# Designing a nanobody against a VbhA domain protein

The target is the antitoxin VbhA domain-containing protein of Suttonella indologenes.

Target sequence: MTASPITAKEKRIRLIAVNQVLNVIRGKGYEPSPAMRAAYDRYINGEIEWDMCKELVKKIAAKESQQNKSISGK

Starting nanobody, the binder, numbered sequentially along its chain: DVQLVESGGGLVQAGGSLRLSCAASGFTFSKYVMYWGRQAPGKGREWVSGIDPSGDDTAYASSVKGRFTISRDNAKNTLYLQMNNLKPEDTALYYCVKMDFSDSDDPYYYWADEYWGQGTQVTVSS

Structure prediction before any mutation:
């Protein structure tokens, strides 16, 4: 019943694709949080698929934005 | 500025073959992972195949493995999908896909997303 793990080639493709985008984002001066990076790592390792990864990252970003606005708004 | 233009779709009988092309512009094609995706009528989007920047590593969804071959020509900025032994279940709009980032209203919160082309229709009759 359990799906087969993804191949080493697919993991490498996922790793390259994610790192390419994160490097562009870092070039804009933004470092993804440890929680966001953990979600991307789960996608890279085949634990979740891309649609799930996107939804997790969006939720993390929304939560972190709310926390940062509370700190900044003091 | 990013453009992905798919072509090569059409009507084909089951067991037949088609070769899809995707002309890419607006980014350095040879440096990016590329994917093919598809969407069948009344269904969600499905990832079909992926290829690394060099073209050496490829991956396929189980439903197409052994029948479809992804390839790229970096000198022509073109992605390809050779589809053999086509089945009615392969009927879908096929898209070339590039991972990208989402523009956010908040400059501190970028995340990875994807850009899908306009698509090319593949219809497989029995």
């Amino acid at each position: 019943m359990t799906a087969s793990p993804i191949t080493a080639k697919e993991k490498r493709i996922r790793l390259i694709a994610v790192n390419q985008v994160l490097n562009v984002i870092r070039g804009k001066g933004y470092e993804p949080s440890p929680a966001m990076r953990a979600a991307y790592d789960r996608y890279i390792n085949g634990e979740i698929e891309w649609d799930m990864c996107k939804e997790l990252v969006k939720k993390i970003a929304a939560k972190e934005s709310q926390q940062n606005k509370s700190i900044s708004g003091k | 500025d990013v453009q992905l233009v798919e072509s090569g779709g059409g009507l084909v009988q089951a067991g037949g073959s088609l070769r899809l092309s995707c002309a890419a512009s607006g980014f350095t094609f040879s440096k990016y992972v590329m994917y093919w995706g598809r969407q069948a009528p009344g269904k969600g989007r499905e990832w079909v195949s992926g290829i690394d920047p060099s073209g050496d590593d490829t991956a396929y969804a189980s439903s197409v493995k052994g029948r479809f071959t992804i390839s790229r020509d970096n000198a022509k900025n073109t992605l390809y999908l050779q589809m053999n032994n086509l089945k009615p279940e392969d009927t879908a709009l096929y898209y070339c896909v590039k991972m990208d980032f989402s523009d956010s209203d908040d400059p501190y919160y970028y995340w990875a997303d994807e850009y899908w082309g306009q698509g090319t229709q593949v219809t497989v009759s029995s």

Every structure and every effect on binding described here is a computational prediction, not a measurement.

Step 1. With Tyr32Phe + Ala112Phe, computed binding goes down sharply. In the binder's CDR3 loop, Ala112 sits against target Val21, Tyr40 and Trp50 and makes a backbone hydrogen bond to Tyr40. Phenylalanine keeps only the Val21 contact, which suggests its rigid ring fits poorly. Position 32, in CDR1, only grazes the target with either residue. The starting design remains the baseline.

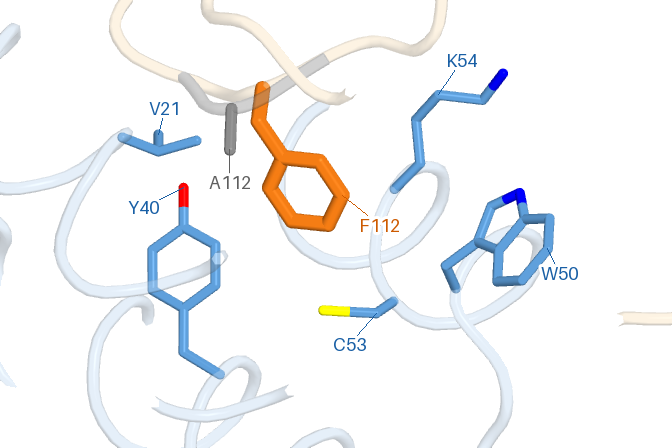
Ala112Phe beside target Val21, Tyr40 and Trp50, with the old side chain in gray, the new one in orange and target residues in blue. Only one of the repeated predictions is pictured each time, with dashes for its possible hydrogen bonds; the text follows the consensus of the predictions, so the two can differ.

Step 2. Tyr32Leu + Val33Ile + Phe101Ser is predicted to impair binding severely. No reliable pose emerges, so only the old contacts offer clues. The binder's Val33 lies on target Ile13, Ile16 and Ala17, while its Phe101 covers Val24, Ile25 and Lys28. Isoleucine may crowd the first patch, and serine may leave the second exposed. The baseline stays.

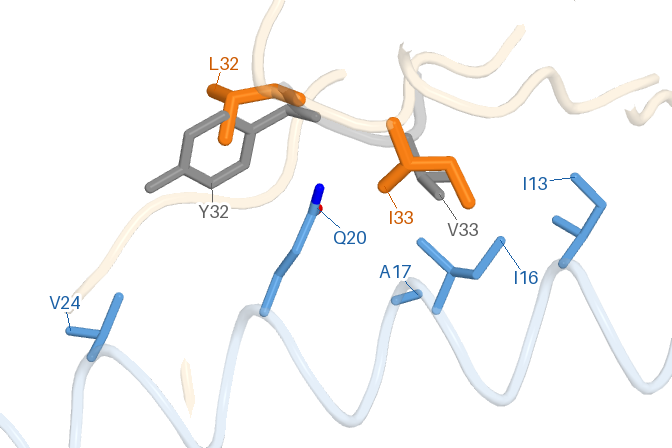
Val33Ile and Tyr32Leu near target Ile13, Ile16, Ala17 and Gln20.

Step 3. The modelled interface improves with Phe101Tyr + Ala112Leu. Tyr101 keeps the old ring's contacts, adds target Val21 and hydrogen-bonds to Lys28. Leu112 retains everything alanine had and reaches target Val18 and Leu22 too, apparently filling spare room in a hydrophobic pocket. Either change could drive the gain, which comes despite some lost packing by binder Tyr109 and Trp111. This is the new baseline.

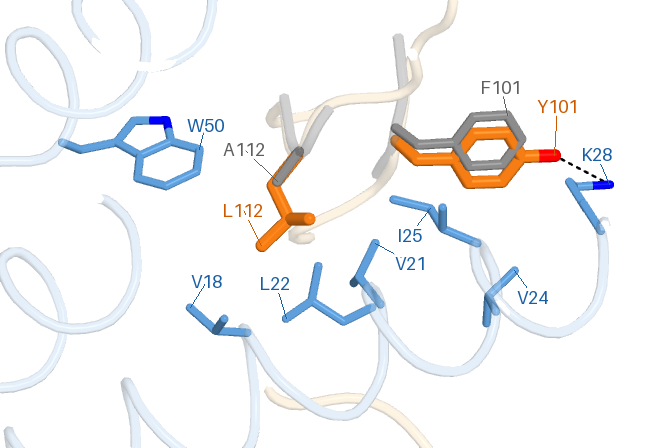
Ala112Leu and Phe101Tyr among target Val18, Val21, Leu22, Lys28 and Trp50.

Step 4. Computed binding goes down with Tyr101Phe + Leu112Gly + Glu114Asp. Glycine has no side chain to fill the pocket and loses the backbone bond to target Tyr40, while Phe101 makes no lasting contact. Asp114 preserves glutamate's hydrogen bond to target Trp50 and salt bridge to Lys54, so the other two changes are likelier causes. None is kept.

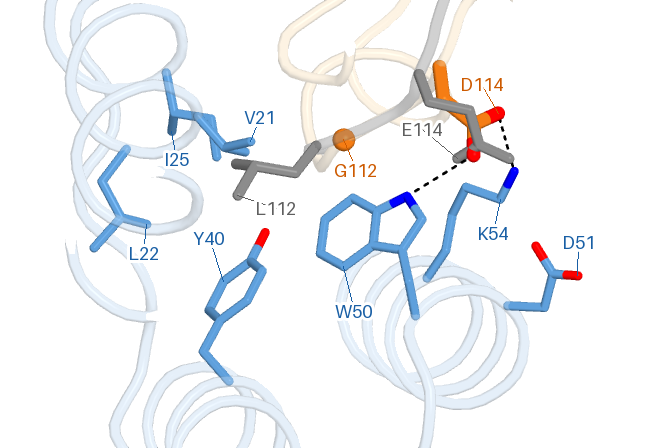
Leu112Gly and Glu114Asp with target Val21, Tyr40, Trp50, Asp51 and Lys54.

Step 5. Under Gly50Met + Leu112Trp, the modelled interface deteriorates badly. The binder shifts position, and its new Met50, in CDR2, lands on target Trp50, whereas glycine brushed Ile13. Trp112 loses target Val18, Leu22 and the backbone bond to Tyr40, and binder Tyr101 lets go of Ile25. The added bulk at either site may force the move. The step 3 baseline holds.

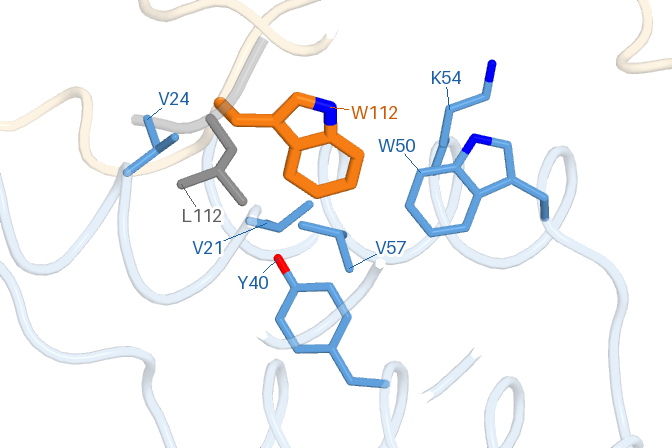
Leu112Trp near target Val21, Tyr40, Trp50 and Lys54, with the old binder laid onto the new pose.

Step 6. Tyr35Trp + Tyr109Thr is predicted to improve binding. Trp35, in CDR1, rests on target Ile13 as tyrosine did. Thr109, in CDR3, gives up target Ala61 but stays against Tyr30 and adds a hydrogen bond to it. Binder Trp111 also regains its contact with target Lys58, perhaps because a smaller neighbour lets the loop settle. Both changes enter the baseline, their separate contributions unknown.

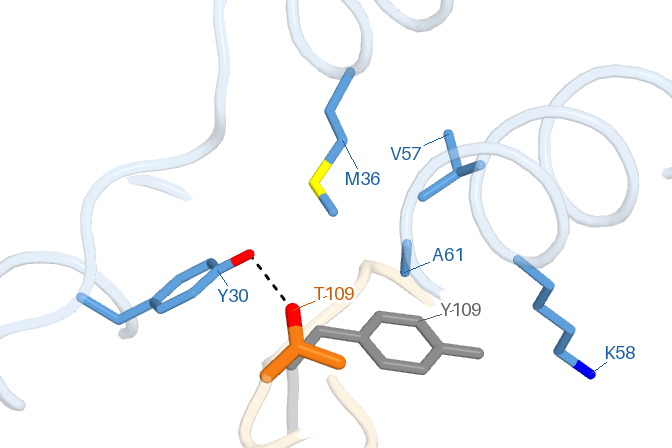
Tyr109Thr with target Tyr30, Lys58 and Ala61.

Step 7. Asp52Gln + Asp57Glu + Leu112Asn sends computed binding far down. The complex cannot be modelled with confidence. Asparagine is close to leucine in size, but its polar amide is probably a poor match for the hydrophobic pocket. The CDR2 changes could matter too, since binder Asp57 had a salt bridge to target Arg12 and Asp52 lay at the edge of Ile13 and Ile16. All three are dropped.

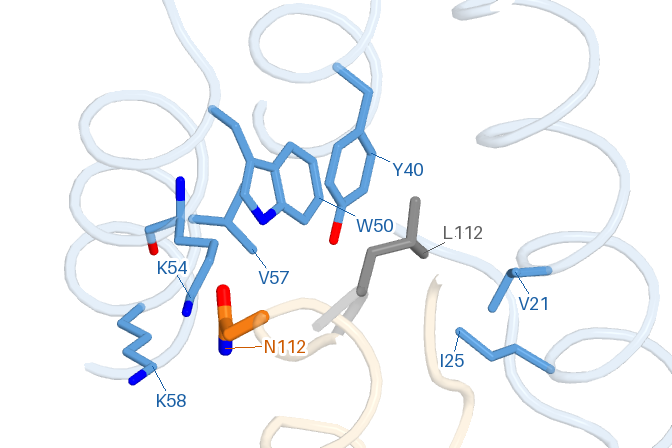
Leu112Asn near target Val21, Tyr40 and Trp50, with the variant laid onto the earlier design's pose.

Step 8. Tyr32Leu + Pro107Gln leaves predicted binding about where it was. Leu32 leans on target Gln20, as tyrosine does in the baseline, and Gln107 loses proline's contact with Ser65 at no evident cost. Tolerance of Leu32 here hints that the trouble in step 2 came from the other changes. The baseline is unchanged.

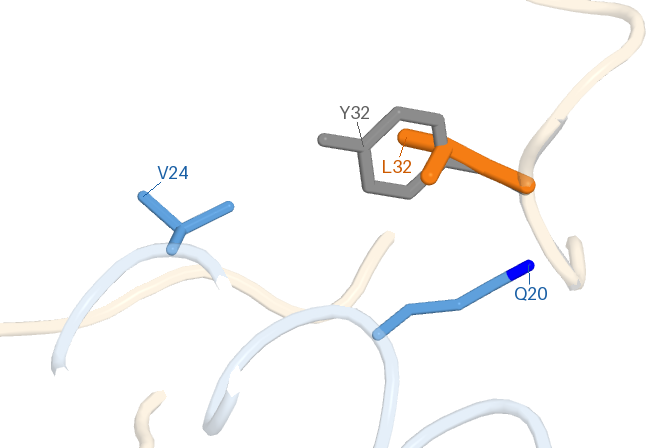
Tyr32Leu beside target Gln20 and Val24.

Step 9. The modelled interface is much the same with Ala59Ser + Pro107Arg. Serine, in CDR2, meets target Glu10 just as alanine does, without gaining a hydrogen bond. Arg107 finds no stable partner, again suggesting that proline's contact with target Ser65 matters little. Neither change is adopted.

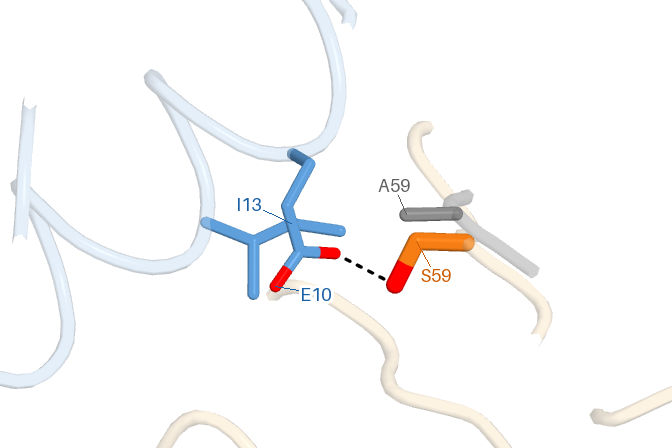
Ala59Ser next to target Glu10 and Ile13.

Step 10. A large drop in computed binding follows Tyr101Arg + Leu112Ile + Asp113Leu. There is no trustworthy pose, and each change has a plausible cost. Arg101 would bring positive charge toward target Lys28, isoleucine branches closer to the backbone than leucine and may fit the pocket differently, and Leu113 cannot keep aspartate's salt bridge to target Lys54. The step 6 baseline stands.

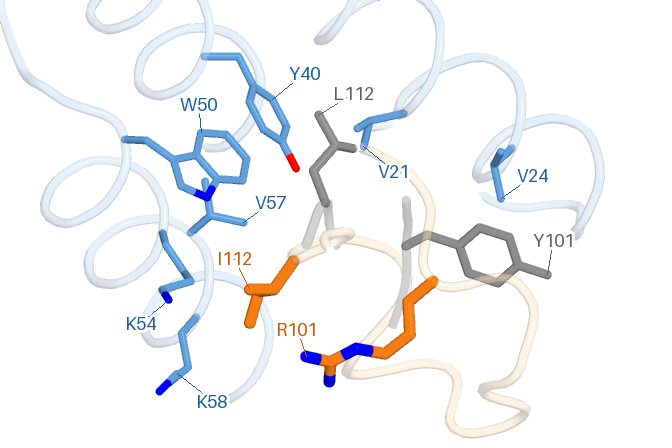
Leu112Ile and Tyr101Arg with target Val21, Val24, Tyr40 and Trp50.

Step 11. Tyr32Phe + Tyr101Phe + Glu114Gln is predicted to weaken binding greatly. Phe101 covers the same target surface as tyrosine but cannot hydrogen-bond to Lys28. Gln114 rests on target Trp50, having lost both the hydrogen bond to it and the salt bridge to Lys54. Phe32 only skims target Gln20, and binder Val33 loses its backbone bond to that residue. These losses may add up, though none is tested alone. The changes are discarded.

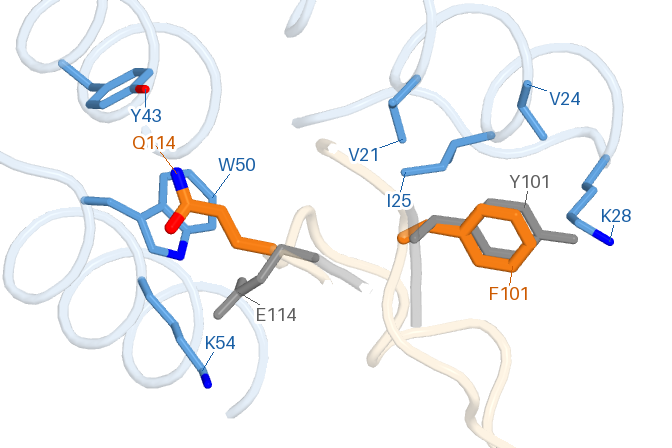
Tyr101Phe and Glu114Gln with target Val21, Lys28, Trp50 and Lys54.

Step 12. With Ile51Gln + Asp52Leu + Leu112Arg, the modelled interface deteriorates severely. No dependable pose is found. Binder Ile51 and Asp52 have little contact with the target, although replacing them could reshape CDR2. The more obvious suspect is arginine, which would put a charge in the pocket lined by target Val18, Val21 and Leu22. The baseline is retained.

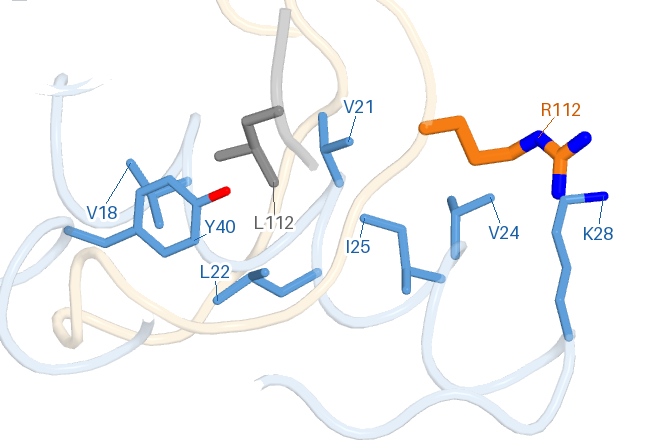
Leu112Arg near target Val18, Val21, Leu22 and Tyr40, with the variant laid onto the earlier design's pose.

Step 13. Computed binding falls steeply with Gly50Leu + Tyr110Phe. Leu50 presses on target Ile13, which glycine hardly reached. Phe110, in CDR3, keeps target Ile25 and Tyr30 but loses Lys28. These modest shifts do not explain so large a fall. As in step 5, a side chain at binder position 50 may be hard to accommodate. Neither change is kept.

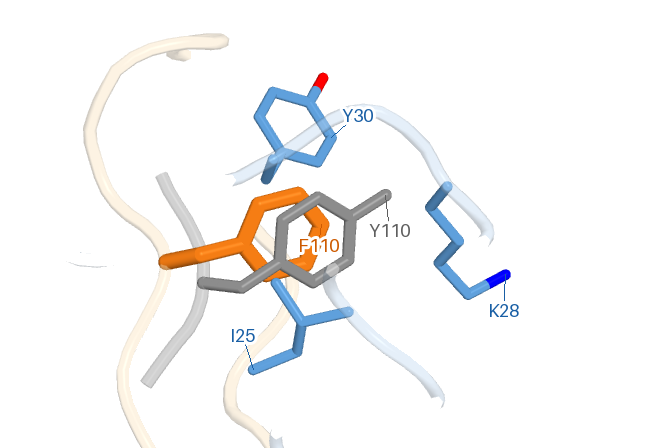
Tyr110Phe against target Ile25, Lys28 and Tyr30.

Step 14. Met99Trp + Asp106Glu + Tyr110Ile is predicted to impair binding heavily. Trp99 keeps methionine's contacts with target Ala17, Val18, Val21 and Trp50 and adds Tyr43. However, Glu106 loses aspartate's salt bridge to target Lys69, Ile110 loses Lys28, and binder Asp113 no longer pairs with Lys54. The larger ring may gain its contact by displacing the rest of CDR3. The baseline does not move.

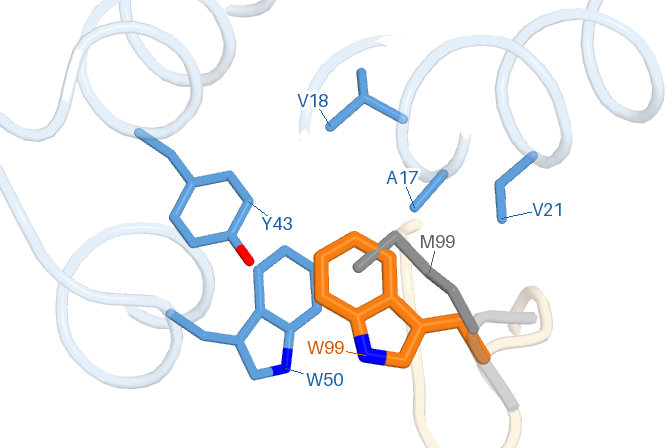
Met99Trp among target Ala17, Val18, Val21, Tyr43 and Trp50.

Step 15. For Ile51Tyr + Pro107Gln + Leu112Ser, computed binding goes down a long way. The pose is too uncertain to read. Gln107 was tolerated in step 8, which points to the other two changes. Serine is small and polar for the pocket around target Val21, and a bulky Tyr51 could disturb the binder's own packing. The step 6 design is still the baseline.

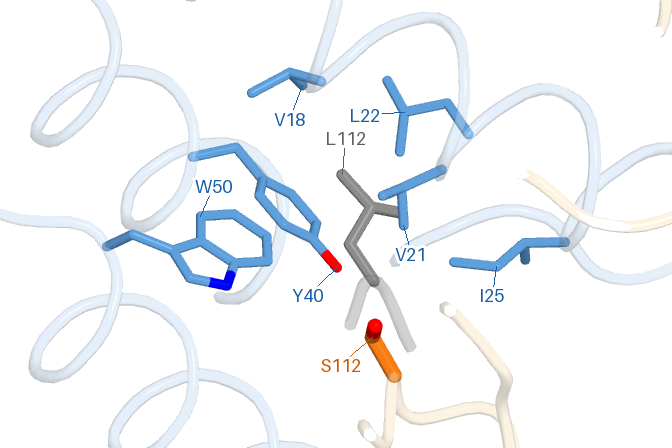
Leu112Ser with target Val18, Val21, Leu22, Tyr40 and Trp50.

Step 16. Asp57Thr + Tyr108Gly + Glu114Met improves the modelled interface. Thr57 trades the salt bridge with target Arg12 for packing on Lys9, while keeping Ile13. Met114 lies on target Trp50, giving up glutamate's polar bonds but also removing a negative charge near target Asp51. Position 108 only grazes target Tyr30, before and after.

Binder Trp47 and Ala59 gain contacts with target Glu10 and Lys9, respectively, while the backbone bonds to target Gln20 and binder Tyr101's bond to Lys28 disappear. Better packing and less repulsion may outweigh those losses. All three changes join the baseline.

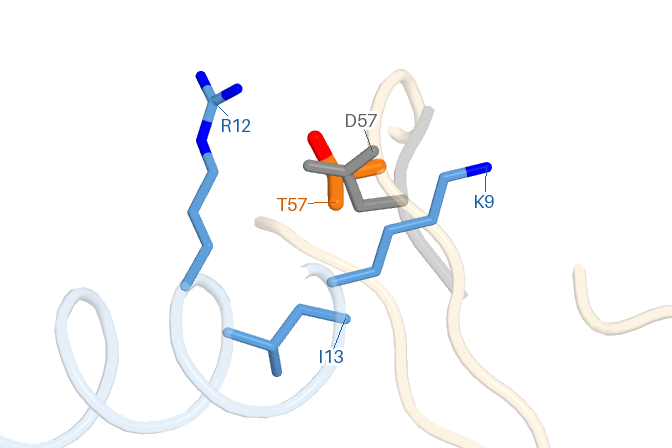
Asp57Thr beside target Lys9, Arg12 and Ile13.

Step 17. Trp35Tyr + Thr109Tyr + Leu112Phe brings a large predicted loss of binding. The first two changes undo step 6. Tyr35 loses target Ala17, which tryptophan reaches in the baseline, and Tyr109 leaves Tyr30 for Ala61, Glu64, Ser65 and Asn68. Phe112 keeps much of the pocket but, as in step 1, loses target Trp50 and the backbone bond to Tyr40, again suggesting an awkward fit. The step 16 baseline stays.

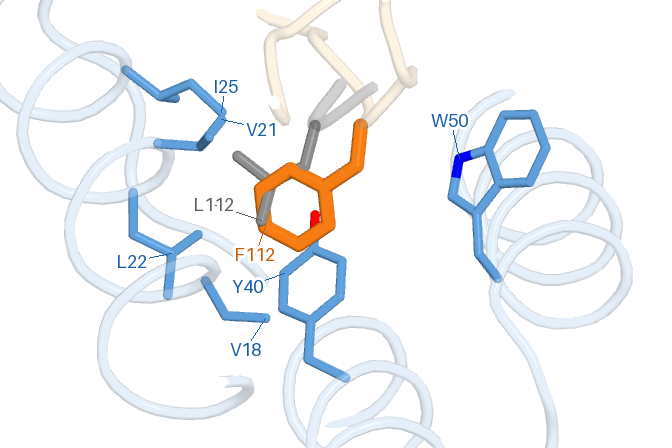
Leu112Phe among target Val18, Val21, Leu22, Tyr40 and Trp50.

Step 18. Computed binding is essentially unchanged by Lys31Asp + Asp100Ser. Binder position 31 only brushes target Gln20, and position 100 only brushes Val21, with either residue. That slight involvement probably explains why altering their charges does so little. The baseline is kept.

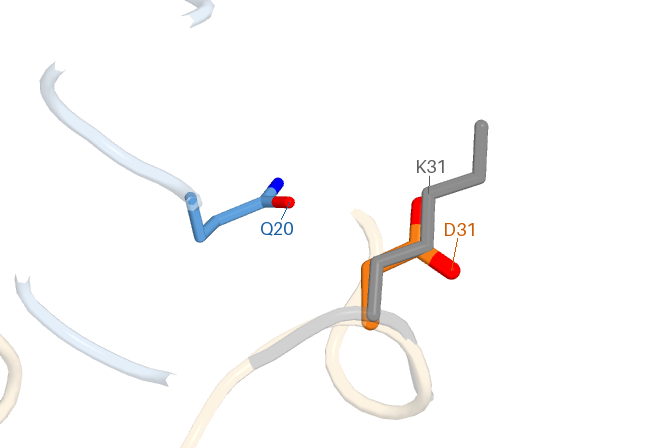
Lys31Asp next to target Gln20.

The best design is the one from step 16, with a confidently modelled interface and far better predicted binding than the start. It carries Tyr35Trp + Asp57Thr + Phe101Tyr + Tyr108Gly + Tyr109Thr + Ala112Leu + Glu114Met.

Final sequence: DVQLVESGGGLVQAGGSLRLSCAASGFTFSKYVMWWGRQAPGKGREWVSGIDPSGDTTAYASSVKGRFTISRDNAKNTLYLQMNNLKPEDTALYYCVKMDYSDSDDPGTYWLDMYWGQGTQVTVSS

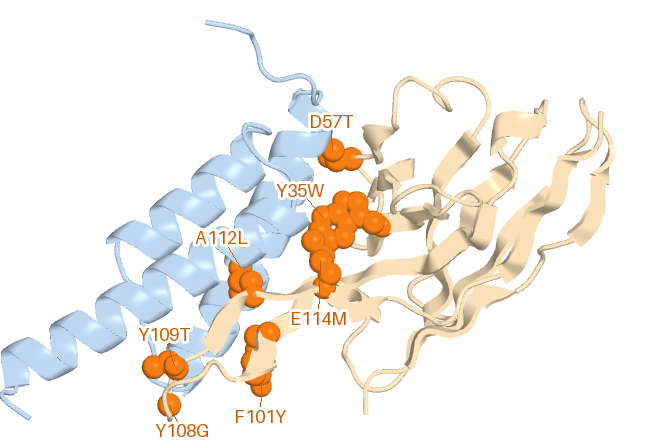
The whole final complex, with the target in pale blue, the binder in pale orange and side chains that differ from the start as orange spheres.

What does this target want from a binder? Every step combines changes, so single-position preferences are inferences, but the predictions favor close hydrophobic packing along its helices. At the centre, they favor leucine at binder position 112, filling the pocket of target Val18, Val21, Leu22, Tyr40 and Trp50 while its backbone bonds to Tyr40. Flexible Met99 and Met114 also lie on target Trp50. Tyrosines at binder positions 101 and 110 cover target Ile25 and Lys28, and a compact Thr109 sits on Tyr30.

On the target's Lys9 to Ala17 stretch, the predictions favor the binder's hydrophobic Val33, Trp35 and Pro53, with a small, neutral Thr57. Elsewhere, binder Trp111 packs on target Val57 and Lys58, Asp113 pairs with Lys54, and Asp106 hydrogen-bonds to Ser65. Binder positions 31, 100 and 107 appear forgiving.

The predictions argue against aromatic, polar, charged or very small residues at binder position 112, and even isoleucine appears only in a design that loses heavily. They also discourage adding bulk at binder positions 50 and 99, or replacing Tyr101 and Tyr110. Extra contacts seem to help only when the surrounding loops can keep their fit.